# Side-chain chemistry at an antibody interface with a Paenibacillus helix-turn-helix protein

The site on this Paenibacillus helix-turn-helix conjugative transposon-like domain-containing protein poses a mixed chemical problem. Nonpolar helical side chains lie among acidic and basic ones, beside a loop with exposed backbone, so a binder must cover the oily surface without stranding the polar groups. The binder here is an antibody Fv. All structures and binding outcomes come from computational prediction, and none is measured.

Target sequence: MEAEGTRNPEGISHQFVETVKKAQNGDKASMEDILSLFSVDIEYLSKFIMLPREEAIQTLKIELMNIVYQDL

Starting antibody: VH: QVQLVQSGAEVKKPGASVKVSCKAFGYTFTYYLMHWVRQAPGQGLEWVGWIFPYRGYTRYAQKFQGRVTMTRDTSISTAYMELSRLRSDDTAVYYCARDLDIDDYWIIAYWGQGTMVTVSS VL: DIQMTQSPSSVSASVGDRVTIACQASQSISNNLNWYQQRPGKAPQLLIYKASTLQSGVPSRFSGSGSGTDFTLTINSLQPEDFATYYCQQSSNLPVTFGGGTKLEIK

Computed backbone of the complex, before any changes:
Amino acid sequence: MEAEGTRNPEGISHQFVETVKKAQNGDKASMEDILSLFSVDIEYLSKFIMLPREEAIQTLKIELMNIVYQDL
Amino acid sequence: QVQLVQSGAEVKKPGASVKVSCKAFGYTFTYYLMHWVRQAPGQGLEWVGWIFPYRGYTRYAQKFQGRVTMTRDTSISTAYMELSRLRSDDTAVYYCARDLDIDDYWIIAYWGQGTMVTVSS
Amino acid sequence: DIQMTQSPSSVSASVGDRVTIACQASQSISNNLNWYQQRPGKAPQLLIYKASTLQSGVPSRFSGSGSGTDFTLTINSLQPEDFATYYCQQSSNLPVTFGGGTKLEIK
Repeated sequence: MEAEGTRNPEGISHQFVETVKKAQNGDKASMEDILSLFSVDIEYLSKFIMLPREEAIQTLKIELMNIVYQDL
Repeated sequence: QVQLVQSGAEVKKPGASVKVSCKAFGYTFTYYLMHWVRQAPGQGLEWVGWIFPYRGYTRYAQKFQGRVTMTRDTSISTAYMELSRLRSDDTAVYYCARDLDIDDYWIIAYWGQGTMVTVSS
Repeated sequence: DIQMTQSPSSVSASVGDRVTIACQASQSISNNLNWYQQRPGKAPQLLIYKASTLQSGVPSRFSGSGSGTDFTLTINSLQPEDFATYYCQQSSNLPVTFGGGTKLEIK
């Protein structure tokens, strides 16, 4: 599932990998770029979470941040 | 109307552990990052880490990695910071503090009153 | 880690004076710079965030400016309640880091 992102099933762009590395090292702007890339997916998935909309979106944002900070 | 109320002062010996609590009022506790920041007597501010109370995810400053554990109990809107293997240079006031907003992170806006932890031999 | 350097470490001033406090980051932090006031024996209070936006309830005599690496807090027409220690803090990168503080004393 791709939201506005450049993620490609045949490969990962060099630019995306560098953004993830920066975010993993604590860079907020890079983390915000990642969150933005998945903003449509986050909005869609929030409808399946039993929370008010804003709280569901926040939960999904932090879930994605946690994934970026730590390998699954 | 946001209010953070912390547990009382603690006196500990080197090698012990301390657990400080921070009860939140006036907002939805689970949706905002909660920071812990400390200040040694007469010194500046030092970030310890943050917890996301809904899921319990944490990030710690590397200096504290392995000695600090941040937890929470969402049923009573309370965050906890535990620091182990205490030494004299851990003597400080420990603050809990909430992020300003859910849209722009790490702007530390609403502070508890602080908890003095004294580590003396 | 981003180092935050404040200057001066202390300043003496009189009620009514204009005071400026500088904060320098070891690398660009864009506008991710926040200012705090701490009165003796009290918790810090957020004054300014994102370099120049006043927090609710903060008097207009406080202002902030700067971008990149160099930032300034300005207090116009000092009042007695303004004698405190001031800290800058960057919110651009983890770990969160603070400046060493500037103590503003009555002359």

Numbering is sequential along each chain and follows no antibody scheme. Each variant is made from and compared with the baseline, the best design up to that point.

## The heavy-chain loops and neighboring CDR-L3

Variant 1 changes heavy-chain Y to D at position 57 in CDR-H2, with I to F at position 102 and D to F at position 103 in CDR-H3. Y57 hydrogen-bonds to target E63 and rests against N66, I102 contacts target Q58, and D103 grazes target K61. The variant is predicted to be strongly affinity-lowering and is dropped. No reliable bound arrangement emerges. An acid facing target E63 may be repelled, but the added rings could also be responsible.

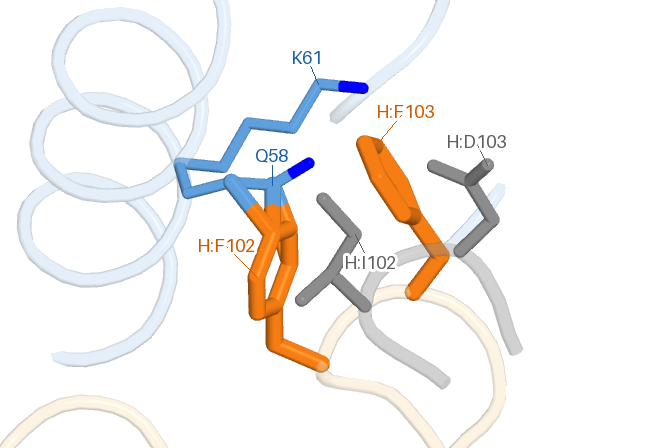
Heavy-chain I to F at position 102 and D to F at position 103 near target Q58 and K61, with old side chains gray, new ones orange and target residues blue. Dashes in these pictures mark polar contacts in a single prediction; the description keeps to bonds found in a majority of the models.

Variant 2 changes heavy-chain Y to F at position 105 in CDR-H3. The tyrosine hydrogen-bonds to target Q58, lies against I62 and M65, and bonds through its backbone to K28. Under this change, predicted binding is essentially unaffected, and the baseline stays. The phenylalanine keeps the backbone bond and contacts target K28, L35 and M65, so new packing may offset the missing hydroxyl.

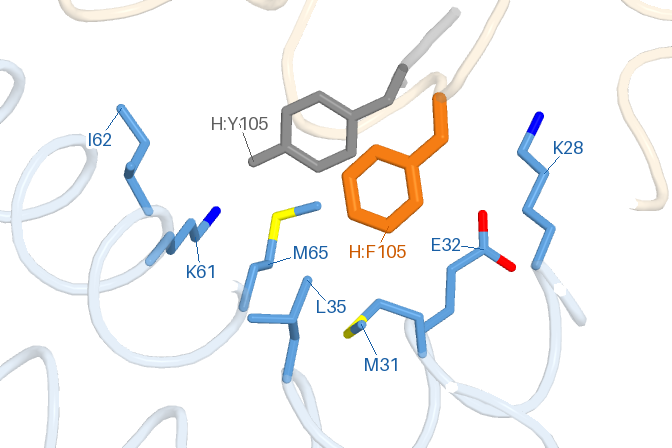
Heavy-chain Y to F at position 105, with target K28, L35, I62 and M65.

Variant 3 combines heavy-chain R to D at position 59 and D to S at position 104 with light-chain S to A at position 92. R59, in CDR-H2, touches target Y69. D104, in CDR-H3, forms a salt bridge with target K28 but sits near the like charge of E32. S92, in CDR-L3, bonds backbone to backbone with target K28. Together, these changes are expected to impair binding severely and are discarded. The pose is uncertain, and either the charge reversal or the removed salt bridge could contribute.

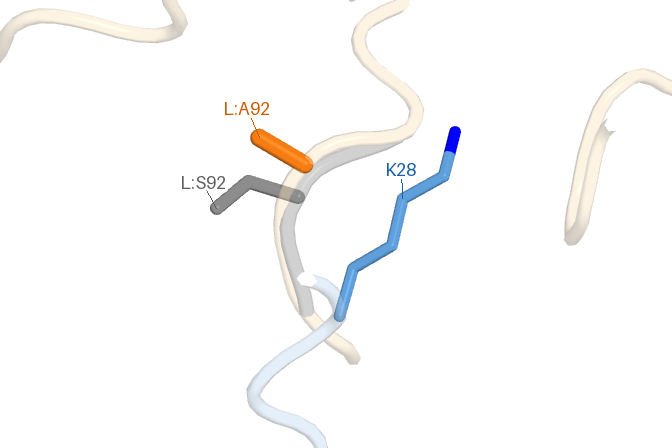
Light-chain S to A at position 92, beside target K28.

Variant 4 changes heavy-chain Y to N at position 31 in CDR-H1, where the ring lies against target L51 and E55 and the backbone bonds to Q58. With this change, predicted affinity decreases, so the baseline stands. The asparagine only brushes target E55, Q58 and T59, and hydrogen bonds from heavy-chain Y57 and Y105 to target E63 and Q58 disappear. The ring seems to brace this pose.

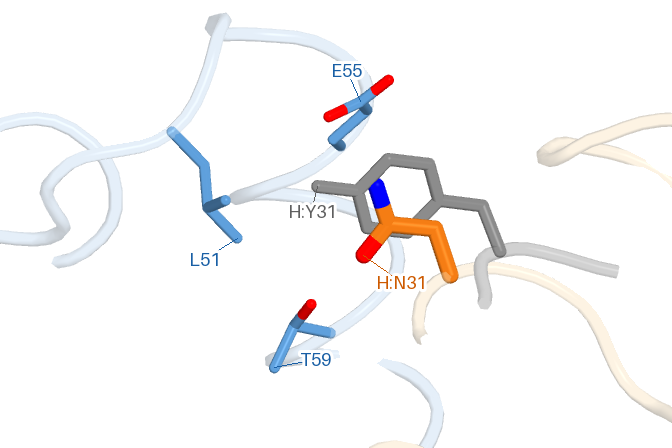
Heavy-chain Y to N at position 31, with target L51, E55 and T59.

Variant 5 changes heavy-chain R to K at position 55, Y to N at position 57 and Y to F at position 105. In CDR-H2, R55 forms a salt bridge with target E63 and Y57 hydrogen-bonds to it, while Y105 reaches target K28, Q58, I62 and M65. According to the prediction, the variant is far better at holding the target, and it becomes the baseline.

The pose shifts. K55 rests against target N66, N57 hydrogen-bonds to N66 and touches Y69, and F105 contacts target K28, M31, L35 and M65. Heavy-chain F52 gains target M65 and N66, while heavy-chain Y31 leaves target E55 and Q58 for I62. Closer engagement around N66 plausibly explains the gain. The change at 105 is neutral alone, which suggests a role for the CDR-H2 changes, although neither is isolated.

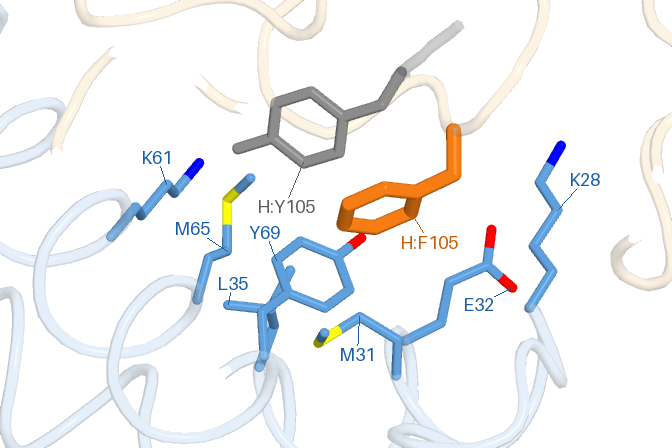
Heavy-chain Y to F at position 105, with target K28, M31, L35 and M65.

## The helical face around target I62 and Y69

Variant 6 changes heavy-chain Y to I at position 31, R to H at position 59 and W to Q at position 106. Y31 now hydrogen-bonds to target T59 and touches I62, R59 bonds to the backbone of target Q24 and Y69, and W106 in CDR-H3 covers target G26, D27 and K28. The set is modelled as strongly affinity-lowering and is not kept. Its placement is unresolved. Histidine's shorter reach or the loss of the broad indole may matter.

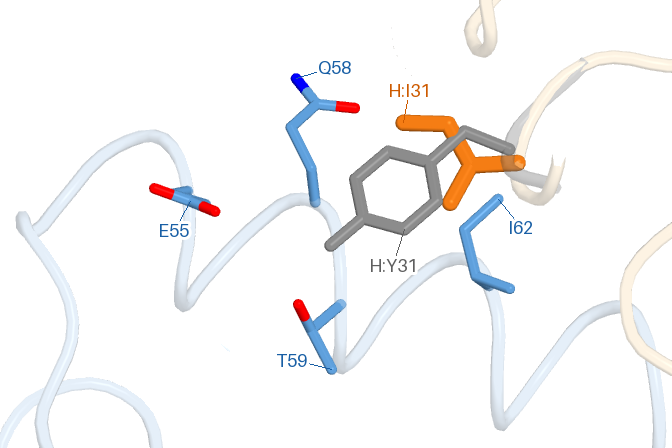
Heavy-chain Y to I at position 31, laid onto the earlier design's pose beside target E55, Q58, T59 and I62.

Variant 7 changes heavy-chain Y to N at position 31, this time replacing a tyrosine that contacts target T59 and I62. Under this change, computed binding is better, and the variant becomes the baseline. The asparagine keeps the I62 contact without the T59 bond, and heavy-chain I102 loses target M65. These contacts do not explain the gain, but the contrast with variant 4 suggests that the shifted pose no longer depends on the ring.

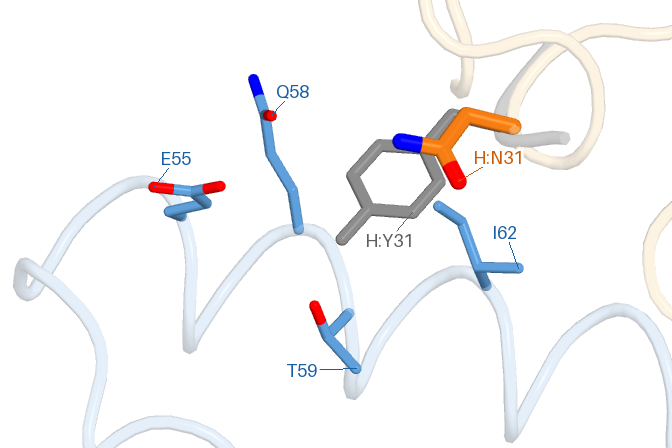
Heavy-chain Y to N at position 31, with target E55, Q58, T59 and I62.

Variant 8 combines heavy-chain K to H at position 55 and R to G at position 59 with light-chain S to M at position 92. K55 touches target N66, R59 engages target Q24 and Y69 and pairs with the charge of D71, and S92 bonds to the backbone of target K28. The combination is predicted to impair binding greatly and is dropped. No dependable pose results. Glycine cannot replace arginine's side-chain bonds, though its share of the loss is unknown.

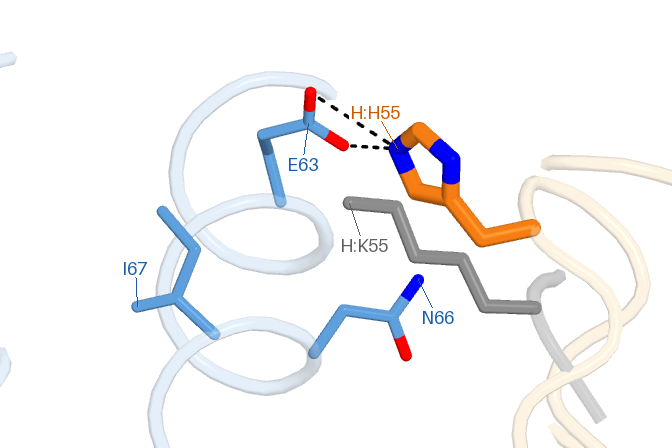
Heavy-chain K to H at position 55, with target E63, N66 and I67.

Variant 9 changes heavy-chain F to W at position 52, a CDR-H2 ring seated against target I62, M65, N66 and Y69. With this change, affinity is expected to fall sharply, so phenylalanine stays. Tryptophan retains the other contacts but loses Y69, and heavy-chain R59 loses its bond to that residue's backbone. The larger ring probably fits poorly enough to disturb its neighbors.

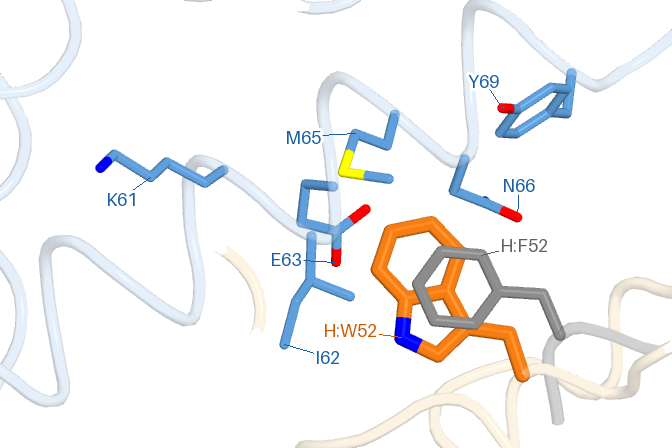
Heavy-chain F to W at position 52, with target I62, M65, N66 and Y69.

## CDR-H3 and the surroundings of target K28

Variant 10 combines heavy-chain D to R at position 103 with light-chain S to I at position 92 and L to I at position 94. D103 forms a salt bridge with target K61, while S92 and L94 bond backbone to backbone with target K28 and G26, respectively. According to the prediction, the variant holds the target far worse, and it is set aside. Its pose is unreliable. Arginine may repel K61, and branching close to the backbone may strain CDR-L3.

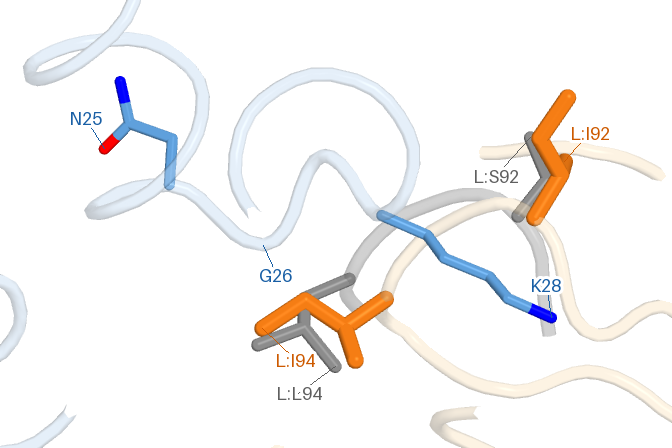
Light-chain L to I at position 94 and S to I at position 92, with target N25, G26 and K28.

Variant 11 combines heavy-chain W to G at position 50 and F to L at position 105 with light-chain S to Q at position 92. W50, in CDR-H2, lies against target Y69, F105 contacts target K28, M31, L35 and M65, and S92 bonds to K28. The variant is computed to be strongly affinity-lowering and is discarded. Glycine makes no lasting contact, leucine misses L35, and heavy-chain N57 and R59 lose interactions with Y69. Looser support around Y69 may outweigh the gains, which include a bond from Q92 to target D27.

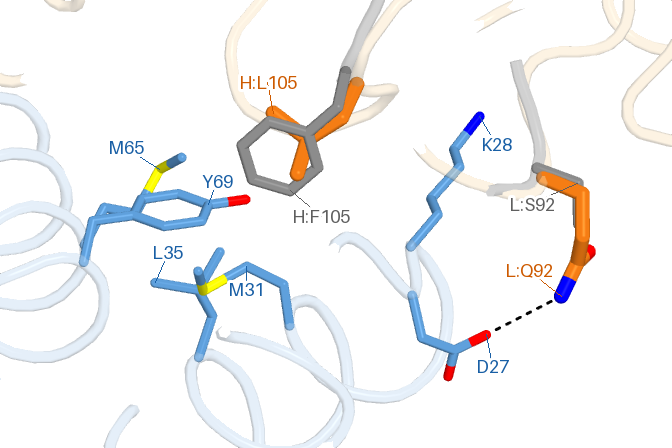
Heavy-chain F to L at position 105 and light-chain S to Q at position 92, with target D27, K28, L35 and M65.

Variant 12 changes heavy-chain F to Q at position 105, removing the ring from target K28, M31, L35 and M65. Under this change, predicted binding is better, and the variant becomes the baseline. Glutamine keeps the backbone bond to K28 and the M65 contact, and it hydrogen-bonds to target Y69. That bond, seen with none of tyrosine, phenylalanine or leucine here, likely more than repays the lost packing.

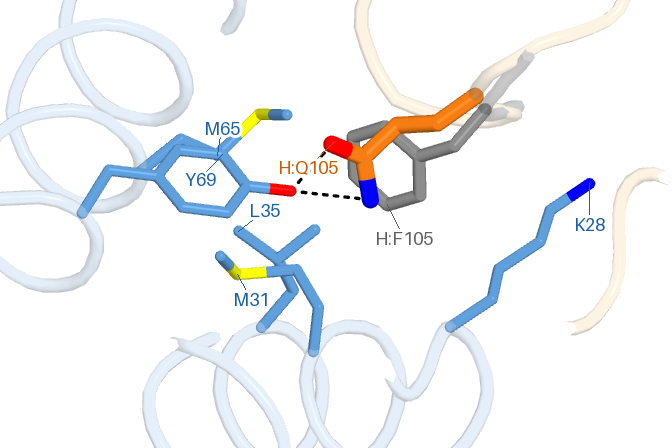
Heavy-chain F to Q at position 105, with target K28, M65 and Y69.

Variant 13 changes heavy-chain I to V at position 102, which touches target Q58 and I62. The change is expected to make little difference to binding, and isoleucine stays. Valine reaches the same residues, suggesting that the extra carbon contributes little.

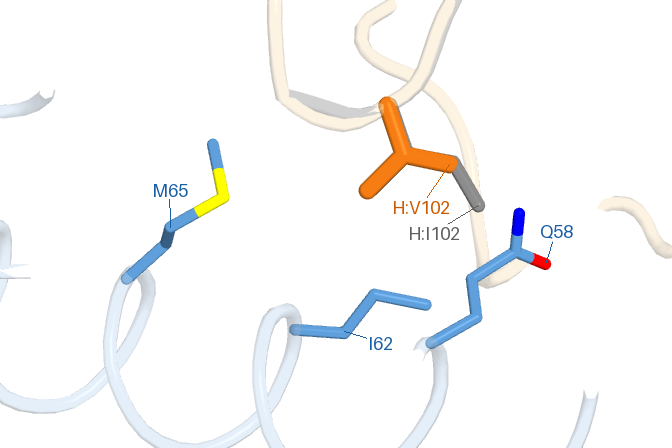
Heavy-chain I to V at position 102, with target Q58, I62 and M65.

## The CDR-H2 tip and CDR-L3

Variant 14 changes heavy-chain Y to R at position 54. This CDR-H2 tyrosine lies across target I62, E63 and N66 and hydrogen-bonds to E63. With this change, modelled affinity decreases steeply, and the baseline stands. Arginine forms a salt bridge with E63 but leaves N66, and heavy-chain N57 loses its bonds to N66. The new charge pair apparently cannot compensate for that network.

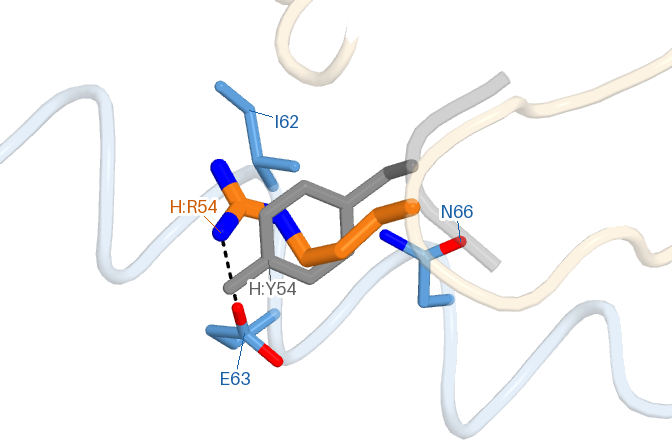
Heavy-chain Y to R at position 54, with target I62, E63 and N66.

Variant 15 changes light-chain L to F at position 94, which rests against target G26 and bonds to its backbone. According to the prediction, the binder becomes worse at holding the target, so leucine stays. Phenylalanine preserves these interactions, leaving the decline unexplained by contacts.

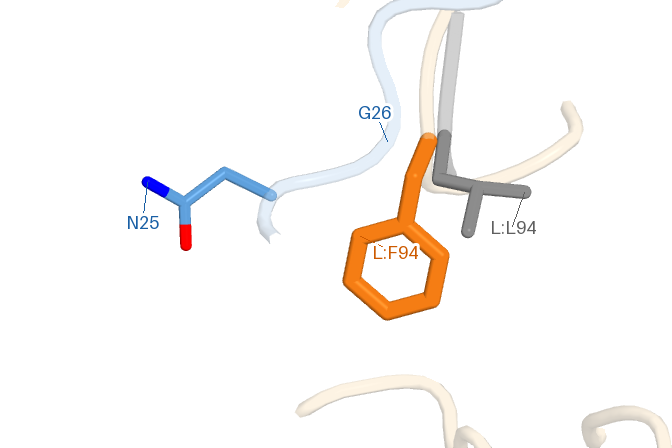
Light-chain L to F at position 94, with target N25 and G26.

Variant 16 changes light-chain S to G at position 91, a CDR-L3 residue now in only glancing contact with target K28. The change is predicted to be strongly affinity-lowering and is dropped. The antibody cannot be placed with confidence. So slight a contact hardly explains this, but glycine may loosen a loop that binds through its backbone.

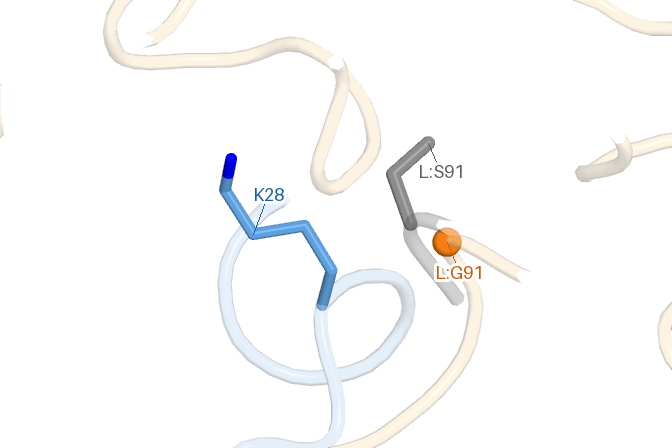
Light-chain S to G at position 91, beside target K28.

Variant 17 changes light-chain L to K at position 94, again replacing the leucine against target G26. Under this change, computed binding is far worse, and the baseline stays. The packing and backbone bond persist, so the contacts offer no explanation. Partly burying a charge is one possible cost.

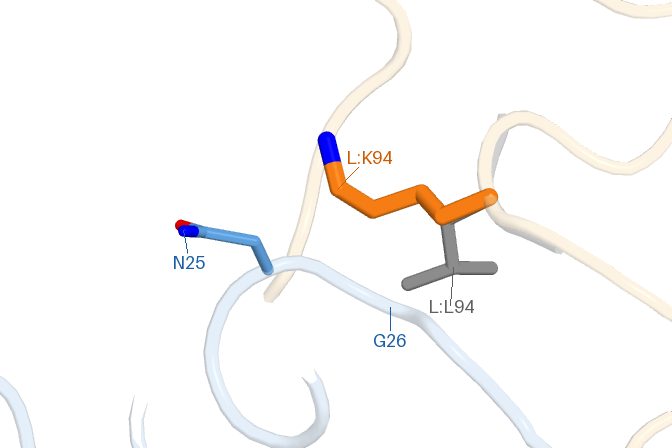
Light-chain L to K at position 94, with target N25 and G26.

Variant 18 changes heavy-chain Y to P at position 54, I to N at position 102 and W to N at position 106. Y54 contacts target I62, E63 and N66, I102 touches target Q58 and I62, and W106 covers target G26 and K28. These changes are expected to impair binding severely and are not kept. No clear pose emerges. Lost nonpolar surface and a proline-constrained loop are both plausible causes.

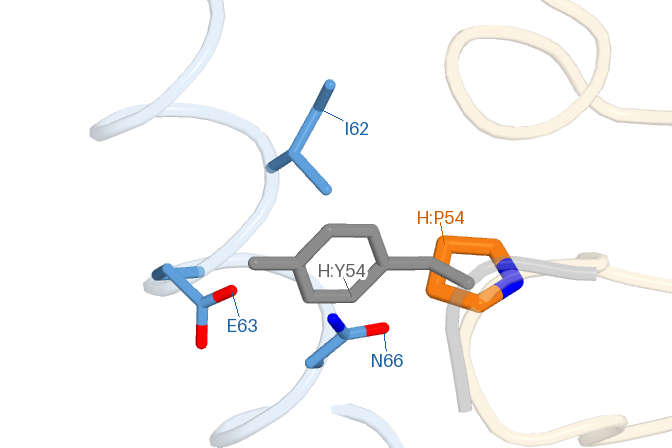
Heavy-chain Y to P at position 54, with target I62, E63 and N66.

## The whole interface

The best design is variant 12, predicted to bind far better than the start and modelled with a confident interface. Its net changes are all heavy-chain: Y to N at position 31, R to K at position 55, Y to N at position 57 and Y to Q at position 105.

Final antibody: VH: QVQLVQSGAEVKKPGASVKVSCKAFGYTFTNYLMHWVRQAPGQGLEWVGWIFPYKGNTRYAQKFQGRVTMTRDTSISTAYMELSRLRSDDTAVYYCARDLDIDDQWIIAYWGQGTMVTVSS VL: DIQMTQSPSSVSASVGDRVTIACQASQSISNNLNWYQQRPGKAPQLLIYKASTLQSGVPSRFSGSGSGTDFTLTINSLQPEDFATYYCQQSSNLPVTFGGGTKLEIK

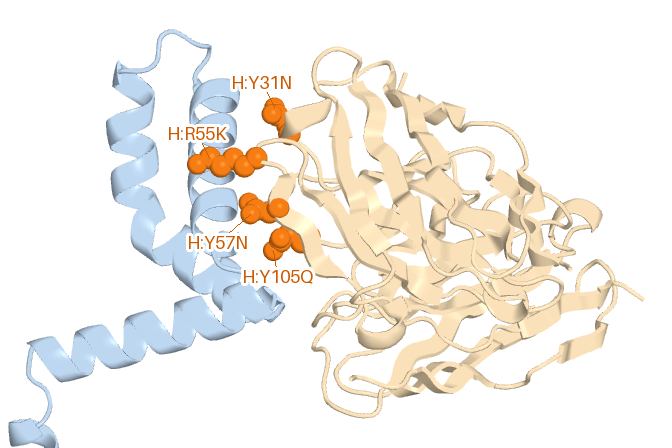
The final complex, with the target pale blue, the binder pale orange and side chains that differ from the start as orange spheres.

The predictions favor aromatic cover of the target helix from I62 to Y69, supplied by heavy-chain W50, F52 and Y54. Around it they favor polar partners: heavy-chain K55 and N57 at target N66, Q105 at target Y69, and a long R59 reaching the target backbone. Heavy-chain D103 and D104 pair with target K61 and K28, while heavy-chain W106 and the backbone of light-chain S92 and L94 hold the target stretch from G26 to K28. Heavy-chain position 102 accepts isoleucine or valine, and position 31 prefers asparagine only in the shifted pose.

The predictions disfavor tryptophan at heavy-chain 52, arginine at heavy-chain 54, glycine at light-chain 91, and phenylalanine or lysine at light-chain 94. Replacing heavy-chain W50, R59, D103, D104 or W106 also looks risky, although that evidence comes only from combined changes. Overall, they favor preserving the hydrogen bonds to target N66 and Y69 over adding bulk or a new salt bridge.